Our target was a THUMP domain-containing protein from Strongyloidea, possibly just one domain of it: MDAARGLGAQINNIFGWRPDMKSFDVEVVLNIRNDTMLVMVALNKDSLFKRNICAFGPTTMRSTICYCMLALAEPDGGDVILDPMCGGGSIPLEGALAFPGCLFIGADLHPKAMERCSENANCADQLLRNGSDVAFLTCDATELPFRDNSIDAVVTDLPFGKKIGSVSDNRILYPRLLVEWERIVKPHGRLVIMTHDKRSWEKAVALNGGSWRPVSHHTVNIGGLQALCQCLVNTKK

The starting binder was this nanobody, numbered sequentially along its chain: QLQLVESGGGLVQAGGSMRLSCAASRNLDDYRVGWHRQAPGKQRELVAKIQGDTTNYADSVKGRFTISRDNTKNTVYLQMNSLKVEDTAVYYCAARNLYYPLRYWGQGTQVTVSS

Predicted complex (target, then binder):
């Protein structure tokens, strides 16, 4: 809040432009990451954060972050891209809007997540004009209903597994996810994750026996919490 | 640094054939290679891709276009048959590294299909 107010005041001081949150000729977007500040000028009136999301859950991720994660997977036409813990579907929906010719699949264990996915998909329907499809299903991310070597990439925001008594310990969950994702993802397929529990993730990758090879990593600060965004390649034969 | 040079584009009458070539400055074994196209006012779209022996095609070109690779020449081809006016576009070769998030693009070659 204070960074946004300060930016608006400096724009007014330097250029004489009046800040207005509802009706504006130019929108300036502030994005802060690891003591780095990105200042952008929006080319449309609606924030990318809101353009394809109408049903917000407790952990709805910004569409700009979703796009960056998807870009690390480098989807091409014909690819099948899975978010096995999709929540309200931000990643699959952003994928379908931004990457033509693909199939994006969102899965989540919770039926309420599927309700949000349906609402968000309806809001995005008129924007989906690029030949990509989106599908949603309910399933357990550790026991996915996909054949071996059927998924080109997994892109997902991992749950921050604490404070909820029914949530699995990440020290147990993350290794199980990596085994199941190794099965369904094709050789040379990519895994892109975001997690606030870097320690548990790094241990799970080390435990995996080398099938998932990290190829890039980024530290992201979201609302004062540090998160790891990592791209890995499936080295199975 | 991988360099990609497209060739073979030009003007062709509808129903005709044309073969595009994408010559690489080094071996392409570690890459997925694709042909993309962009018509005026349209988004760039994948036309065909090849990774190892596996090929995939956009629905709009299936049965008409064939992607192939000659590893001895570091070259990927796109054979385009039964060309339609709708196939008019700038065609780009792209190579995506299989092991890293790294992609290279050629500068493109114009294909114009006249009626």
């Amino acid at each position: 809040m204070d960074a946004a107010r300060g930016l608006g005041a400096q724009i007014n001081n330097i250029f004489g432009w009046r800040p207005d949150m509802k009706s504006f000729d130019v929108e300036v977007v502030l994005n802060i990451r690891n003591d780095t500040m990105l200042v952008m000028v929006a080319l449309n009136k609606d924030s990318l954060f809101k353009r394809n999301i109408c049903a917000f859950g407790p952990t709805t991720m910004r569409s700009t972050i979703c796009y960056c994660m998807l870009a690390l997977a480098e989807p091409d036409g014909g690819d099948v891209i899975l978010d096995p813990m999709c929540g309200g579907g931000s990643i699959p929906l952003e994928g379908a809007l931004a990457f033509p010719g693909c199939l994006f699949i969102g899965a989540d264990l919770h039926p309420k997540a599927m309700e949000r996915c349906s609402e968000n998909a309806n809001c995005a329907d008129q924007l989906l004009r690029n030949g990509s499809d989106v599908a949603f299903l309910t399933c357990d991310a550790t026991e996915l209903p996909f054949r071996d070597n059927s998924i080109d990439a997994v892109v997902t925001d991992l749950p921050f597994g604490k404070k909820i008594g029914s949530v699995s310990d990440n020290r147990i969950l993350y290794p199980r996810l990596l085994v199941e994702w190794e099965r369904i993802v094709k050789p040379h397929g990519r895994l892109v994750i975001m997690t606030h529990d870097k320690r548990s993730w790094e241990k799970a990758v080390a435990l995996n026996g080398g099938s998932w090879r990290p190829v890039s990593h980024h530290t992201v600060n979201i609302g004062g919490l540090q998160a790891l965004c990592q791209c890995l390649v499936n080295t199975k034969k | 640094q991988l360099q990609l040079v497209e060739s073979g584009g030009g003007l062709v009458q509808a129903g005709g054939s044309m073969r595009l070539s994408c010559a690489a400055s080094r071996n392409l074994d570690d890459y997925r290679v694709g042909w993309h196209r962009q018509a005026p006012g349209k988004q760039r779209e994948l036309v065909a891709k090849i990774q190892g022996d596996t090929t995939n095609y956009a629905d709009s070109v299936k049965g008409r276009f064939t992607i192939s690779r000659d590893n001895t020449k570091n070259t990927v081809y796109l054979q385009m048959n039964s060309l339609k006016v709708e196939d008019t576009a700038v065609y780009y070769c792209a190579a995506r590294n299989l092991y890293y998030p790294l992609r290279y693009w050629g500068q493109g070659t114009q294909v114009t299909v006249s009626s």

Every structure and outcome here was predicted by computation, and none was measured.

The first step changed the binder's lysine 49 to serine, in CDR2, and the modelled interface deteriorated sharply. Lys49 had formed a salt bridge with the target's Asp79 and a hydrogen bond to the backbone of Gly77 in the same loop. With serine, the binder could not be placed reliably, probably because a short, neutral side chain could replace neither interaction. The starting design remained the running best.

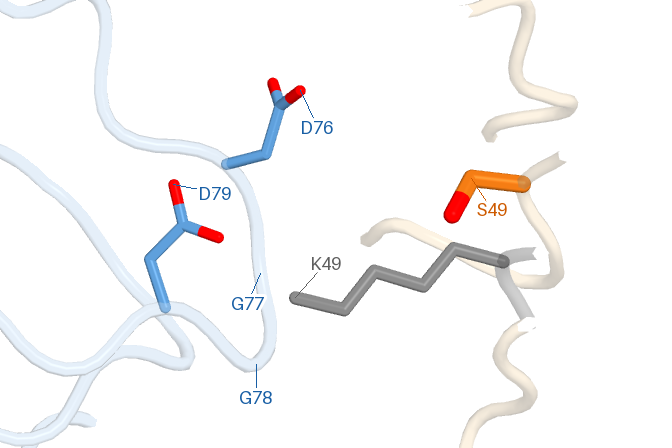
Lysine 49 to serine, with the old side chain in gray, the new one in orange, and the target's Asp76, Gly77, Gly78 and Asp79 in blue. Here and below, any dashes link polar atoms that lie close in one sampled model; some don't hold up in repeat predictions, and the text doesn't count them.

Also in CDR2 came glutamine 51 to aspartate, and the modelled interface deteriorated. Gln51 had only grazed the target's Pro187 and His188, yet the variant had no dependable binding position. Such light contacts did not explain the loss.

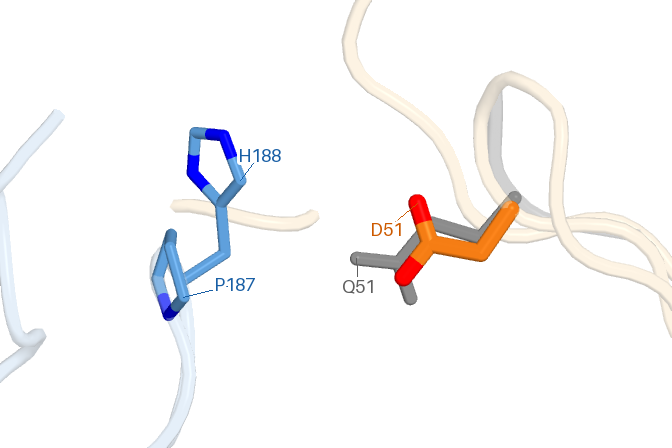
Glutamine 51 to aspartate, overlaid on the earlier design's pose, with the target's Pro187 and His188.

In CDR3, changing arginine 96 to histidine made the modelled interface deteriorate badly. Arg96 had hydrogen-bonded to the backbone of the target's Glu74 and rested against both Glu74 and Arg190, despite sharing the latter's positive charge. Histidine gave no convincing complex. Being shorter and mostly uncharged, it may have been unable to do the same job.

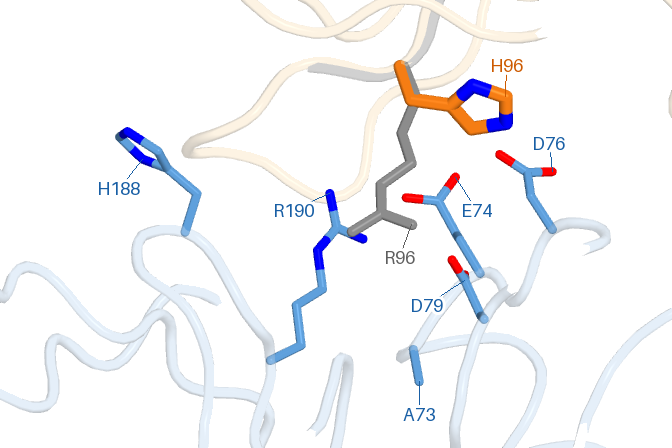
Arginine 96 to histidine, overlaid on the earlier design's pose, with target residues including Glu74 and Arg190.

The next step took arginine 32 to asparagine, in CDR1. The modelled interface deteriorated steeply. Arg32 had made salt bridges to the target's Asp76 and Asp79, which a neutral amide cannot do, and the prediction no longer settled on a placement.

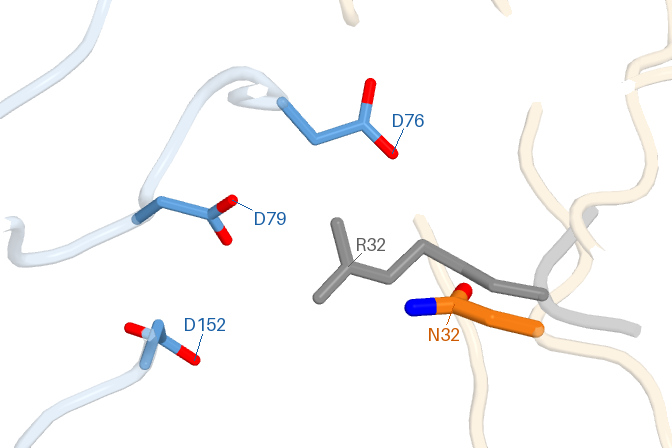
Arginine 32 to asparagine, with the target's Asp76, Asp79 and Asp152.

With leucine 98 to tyrosine, in CDR3, the modelled interface held steady. Both residues lay against the target's His188, and Tyr98 added a hydrogen bond from its backbone to the target's Arg190. The binder's Gln51 gained a bond to the backbone of the target's Pro187. Meanwhile, the binder's Tyr99 traded its His188 contact and Arg213 bond for packing against the target's Val215 and Val233, and the binder's Pro101 left Val215. Gains and losses apparently cancelled, and leucine stayed.

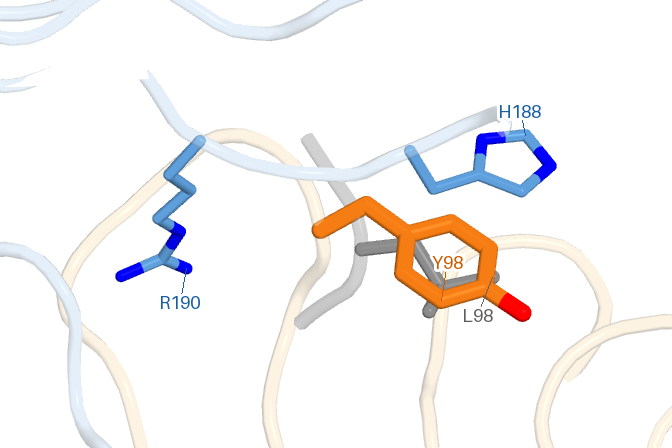
Leucine 98 to tyrosine, with the target's His188 and Arg190.

Then came arginine 32 to threonine, and the modelled interface deteriorated severely. Where arginine had paired with the target's Asp76 and Asp79, threonine left the binder's position uncertain. Together with asparagine, this suggested a need for charge, reach or both.

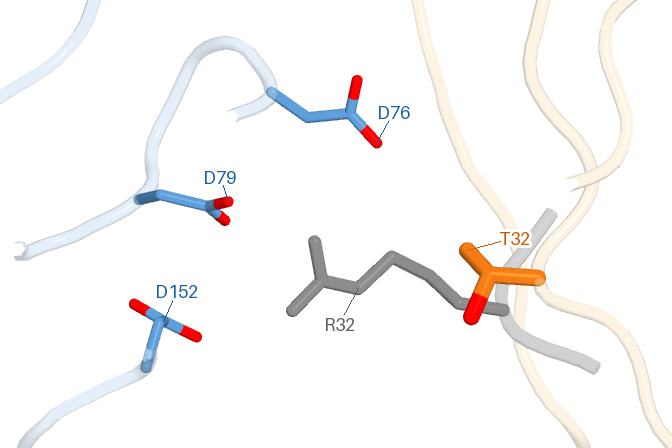
Arginine 32 to threonine, with the target's Asp76, Asp79 and Asp152.

Changing arginine 96 to glutamine caused a large deterioration in the modelled interface. No trustworthy arrangement replaced the one in which Arg96 met the target's Glu74 and Arg190. Glutamine can donate hydrogen bonds, so that ability alone seemed insufficient.

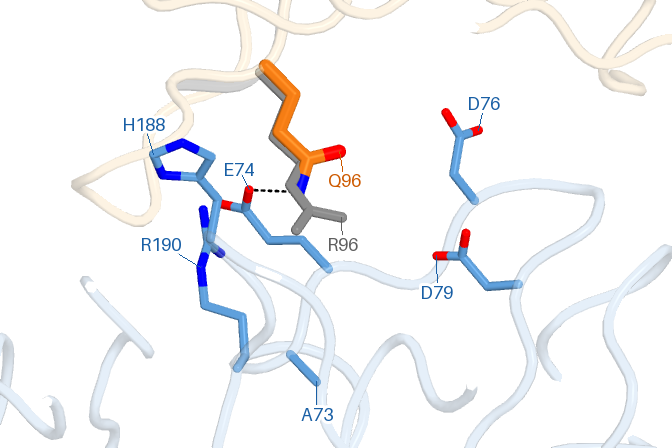
Arginine 96 to glutamine, with target residues including Ala73, Glu74 and Arg190.

Further along CDR3 came proline 101 to isoleucine, and the modelled interface improved. Proline had rested against the target's Val215. Isoleucine kept that contact and also reached the target's Leu72, Glu74 and Cys231. Its larger, branched side chain plausibly fitted this mostly nonpolar patch better, although freeing the backbone from proline's ring may also have helped. This variant became the running best.

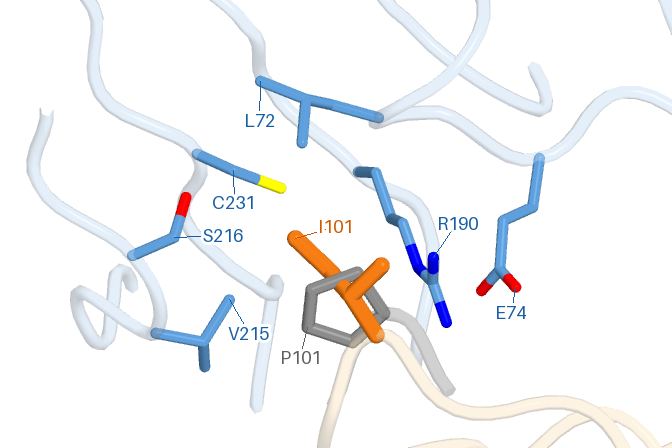
Proline 101 to isoleucine, with target residues including Leu72, Glu74, Val215 and Cys231.

On that background, arginine 96 to lysine made the modelled interface deteriorate. Arg96 now bonded to the backbones of the target's Ala73 and Glu74. Lysine preserved those bonds and the packing against Glu74, but no longer lay against the target's Arg190, while staying near its like charge. Arginine's flat guanidinium group may have offered packing that offset the repulsion. Arginine was retained.

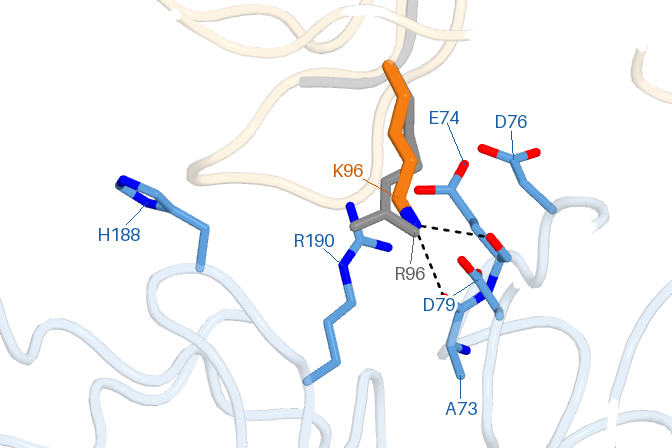
Arginine 96 to lysine, with target residues including Ala73, Glu74 and Arg190.

When a step changed tyrosine 99 to lysine, in CDR3, the modelled interface deteriorated greatly. The hydrogen bond from this position's backbone to the target's Arg213 survived, but packing against the target's His188 disappeared. Elsewhere, the binder's Arg32 stopped packing against the target's Asp76, and the binder's Arg103 lost its bond to the backbone of the target's Glu74. The aromatic ring had probably helped seat the loop.

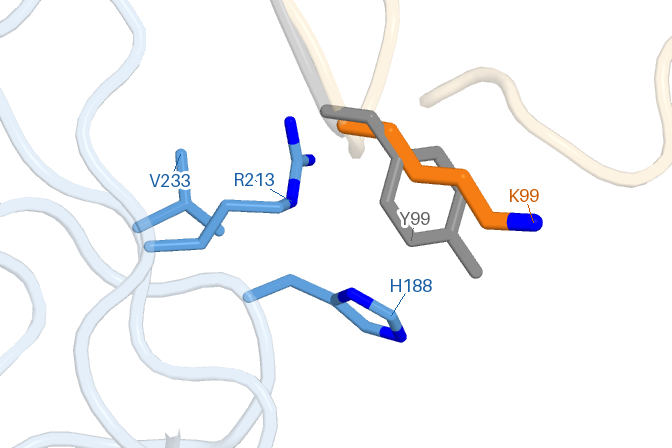
Tyrosine 99 to lysine, with the target's His188, Arg213 and Val233.

Leucine 102 to aspartate, also in CDR3, left the modelled interface essentially unchanged. Either residue merely brushed the target's Glu74, although the binder's Ile101 lost its contact there. The leucine side chain seemed to contribute little, but the substitution was not kept.

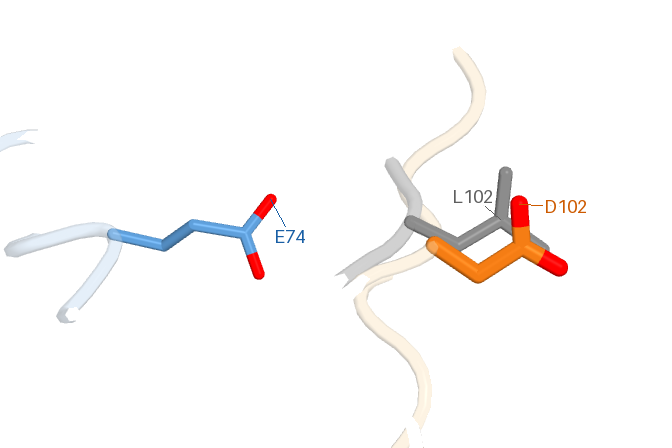
Leucine 102 to aspartate, with the target's Glu74.

Glutamine 51 to aspartate then returned, now alongside Ile101, and the modelled interface deteriorated. A faint contact with the target's His188 remained, that with Pro187 vanished, and the binder's Arg103 lost its bond to the backbone of the target's Glu74. Added negative charge may have been unwelcome near an acidic target loop, but the contacts did not establish that.

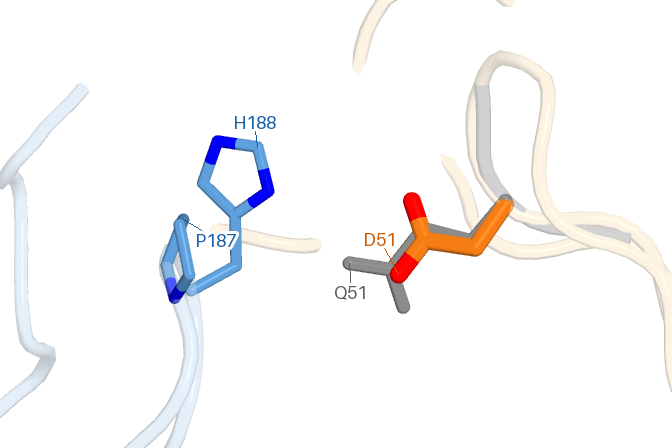
Glutamine 51 to aspartate, with the target's Pro187 and His188.

Leucine 98 to tyrosine was also repeated, and the modelled interface stayed about level. Packing against the target's His188 persisted, and the binder's Gln51 again bonded to the backbone of the target's Pro187. The binder's Tyr99 exchanged its His188 contact and Arg213 bond for packing against the target's Arg213 and Val233, while the binder's Arg32 lost packing against the target's Asp76. This looked like another even trade, and the running best kept leucine.

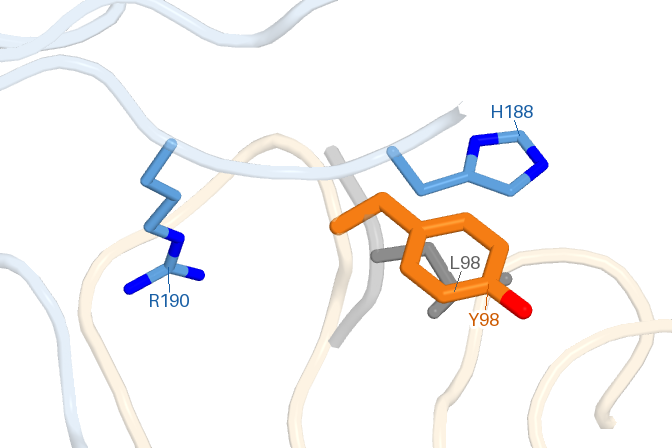
Leucine 98 to tyrosine, with the target's His188 and Arg190.

With leucine 102 to glycine, the modelled interface improved. Leucine had scarcely met the target's Glu74, whereas glycine hydrogen-bonded to it through its own backbone. Next door, the binder's Arg103 gained a bond from its backbone to Glu74, plus a bond to the backbone of the target's Pro75. The binder's Ile101 gave up packing against the target's Leu72 and Glu74. Since aspartate had brought no gain here, glycine's flexibility or tiny size probably let the loop settle closer. Gly102 joined Ile101 in the running best.

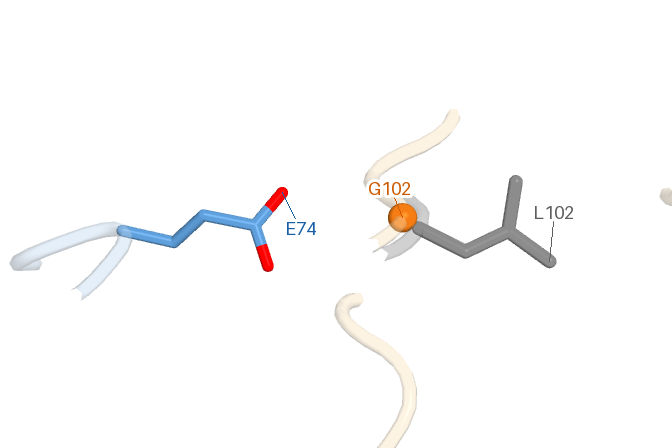
Leucine 102 to glycine, with the target's Glu74.

Back in CDR1, the modelled interface deteriorated on changing arginine 32 to glutamine. The salt bridges to the target's Asp76 and Asp79 gave way to a glancing contact with Asp76. The binder's His36 gained a hydrogen bond to Asp76, and its Arg96 a salt bridge to Asp79. However, Arg96 lost its bond to the target's Ala73 and its packing against Arg190, and the binder's Arg103 no longer packed against the target's Glu74. The rearrangement apparently compensated only in part, and Arg32 stayed.

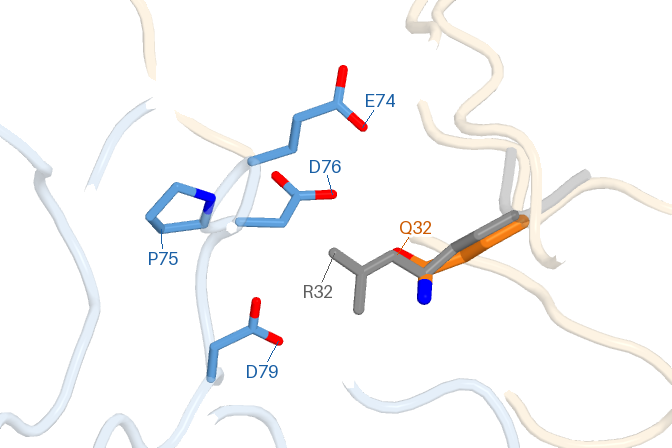
Arginine 32 to glutamine, with the target's Glu74, Pro75, Asp76 and Asp79.

The best design overall carried proline 101 to isoleucine and leucine 102 to glycine. Its modelled interface was predicted with confidence and had improved greatly over the start.

Its sequence was: QLQLVESGGGLVQAGGSMRLSCAASRNLDDYRVGWHRQAPGKQRELVAKIQGDTTNYADSVKGRFTISRDNTKNTVYLQMNSLKVEDTAVYYCAARNLYYIGRYWGQGTQVTVSS

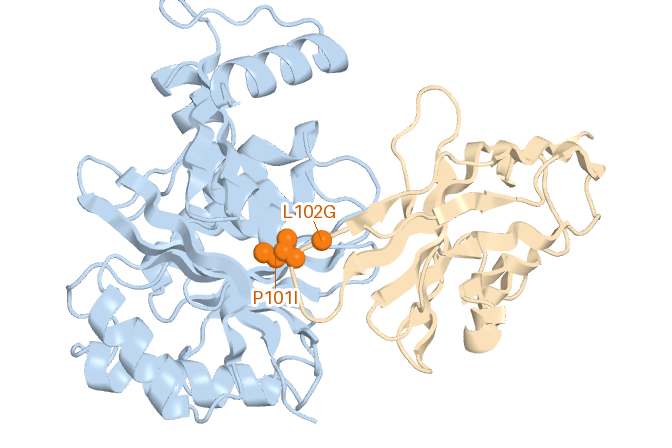
The final complex, with the target in pale blue, the binder in pale orange, and the changed positions 101 and 102 as orange spheres.

So what did this target want from a binder? The predictions favored long, positive side chains facing its acidic loop from Glu74 to Asp79. The binder's Arg32, Lys49 and Arg103 supplied the salt bridges, though Arg103 was never varied. At binder position 96 they favored arginine, even over lysine, to bond with the target's backbone while lying against its Arg190.

Along the rest of CDR3, they favored packing and backbone hydrogen bonds. Leucine or tyrosine at 98 served about equally against the target's His188, and tyrosine at 99 was much preferred to lysine. The backbones of the binder's Asn97, Tyr99 and Tyr100 engaged the target's Arg190 and Arg213. Position 101 did best with a branched hydrophobic residue against the target's Val215 and Cys231, and position 102 with glycine beside the target's Glu74. The predictions argued against shorter, neutral residues at binder positions 32, 49 and 96, aspartate at 51, and trading the aromatic ring at 99 for lysine.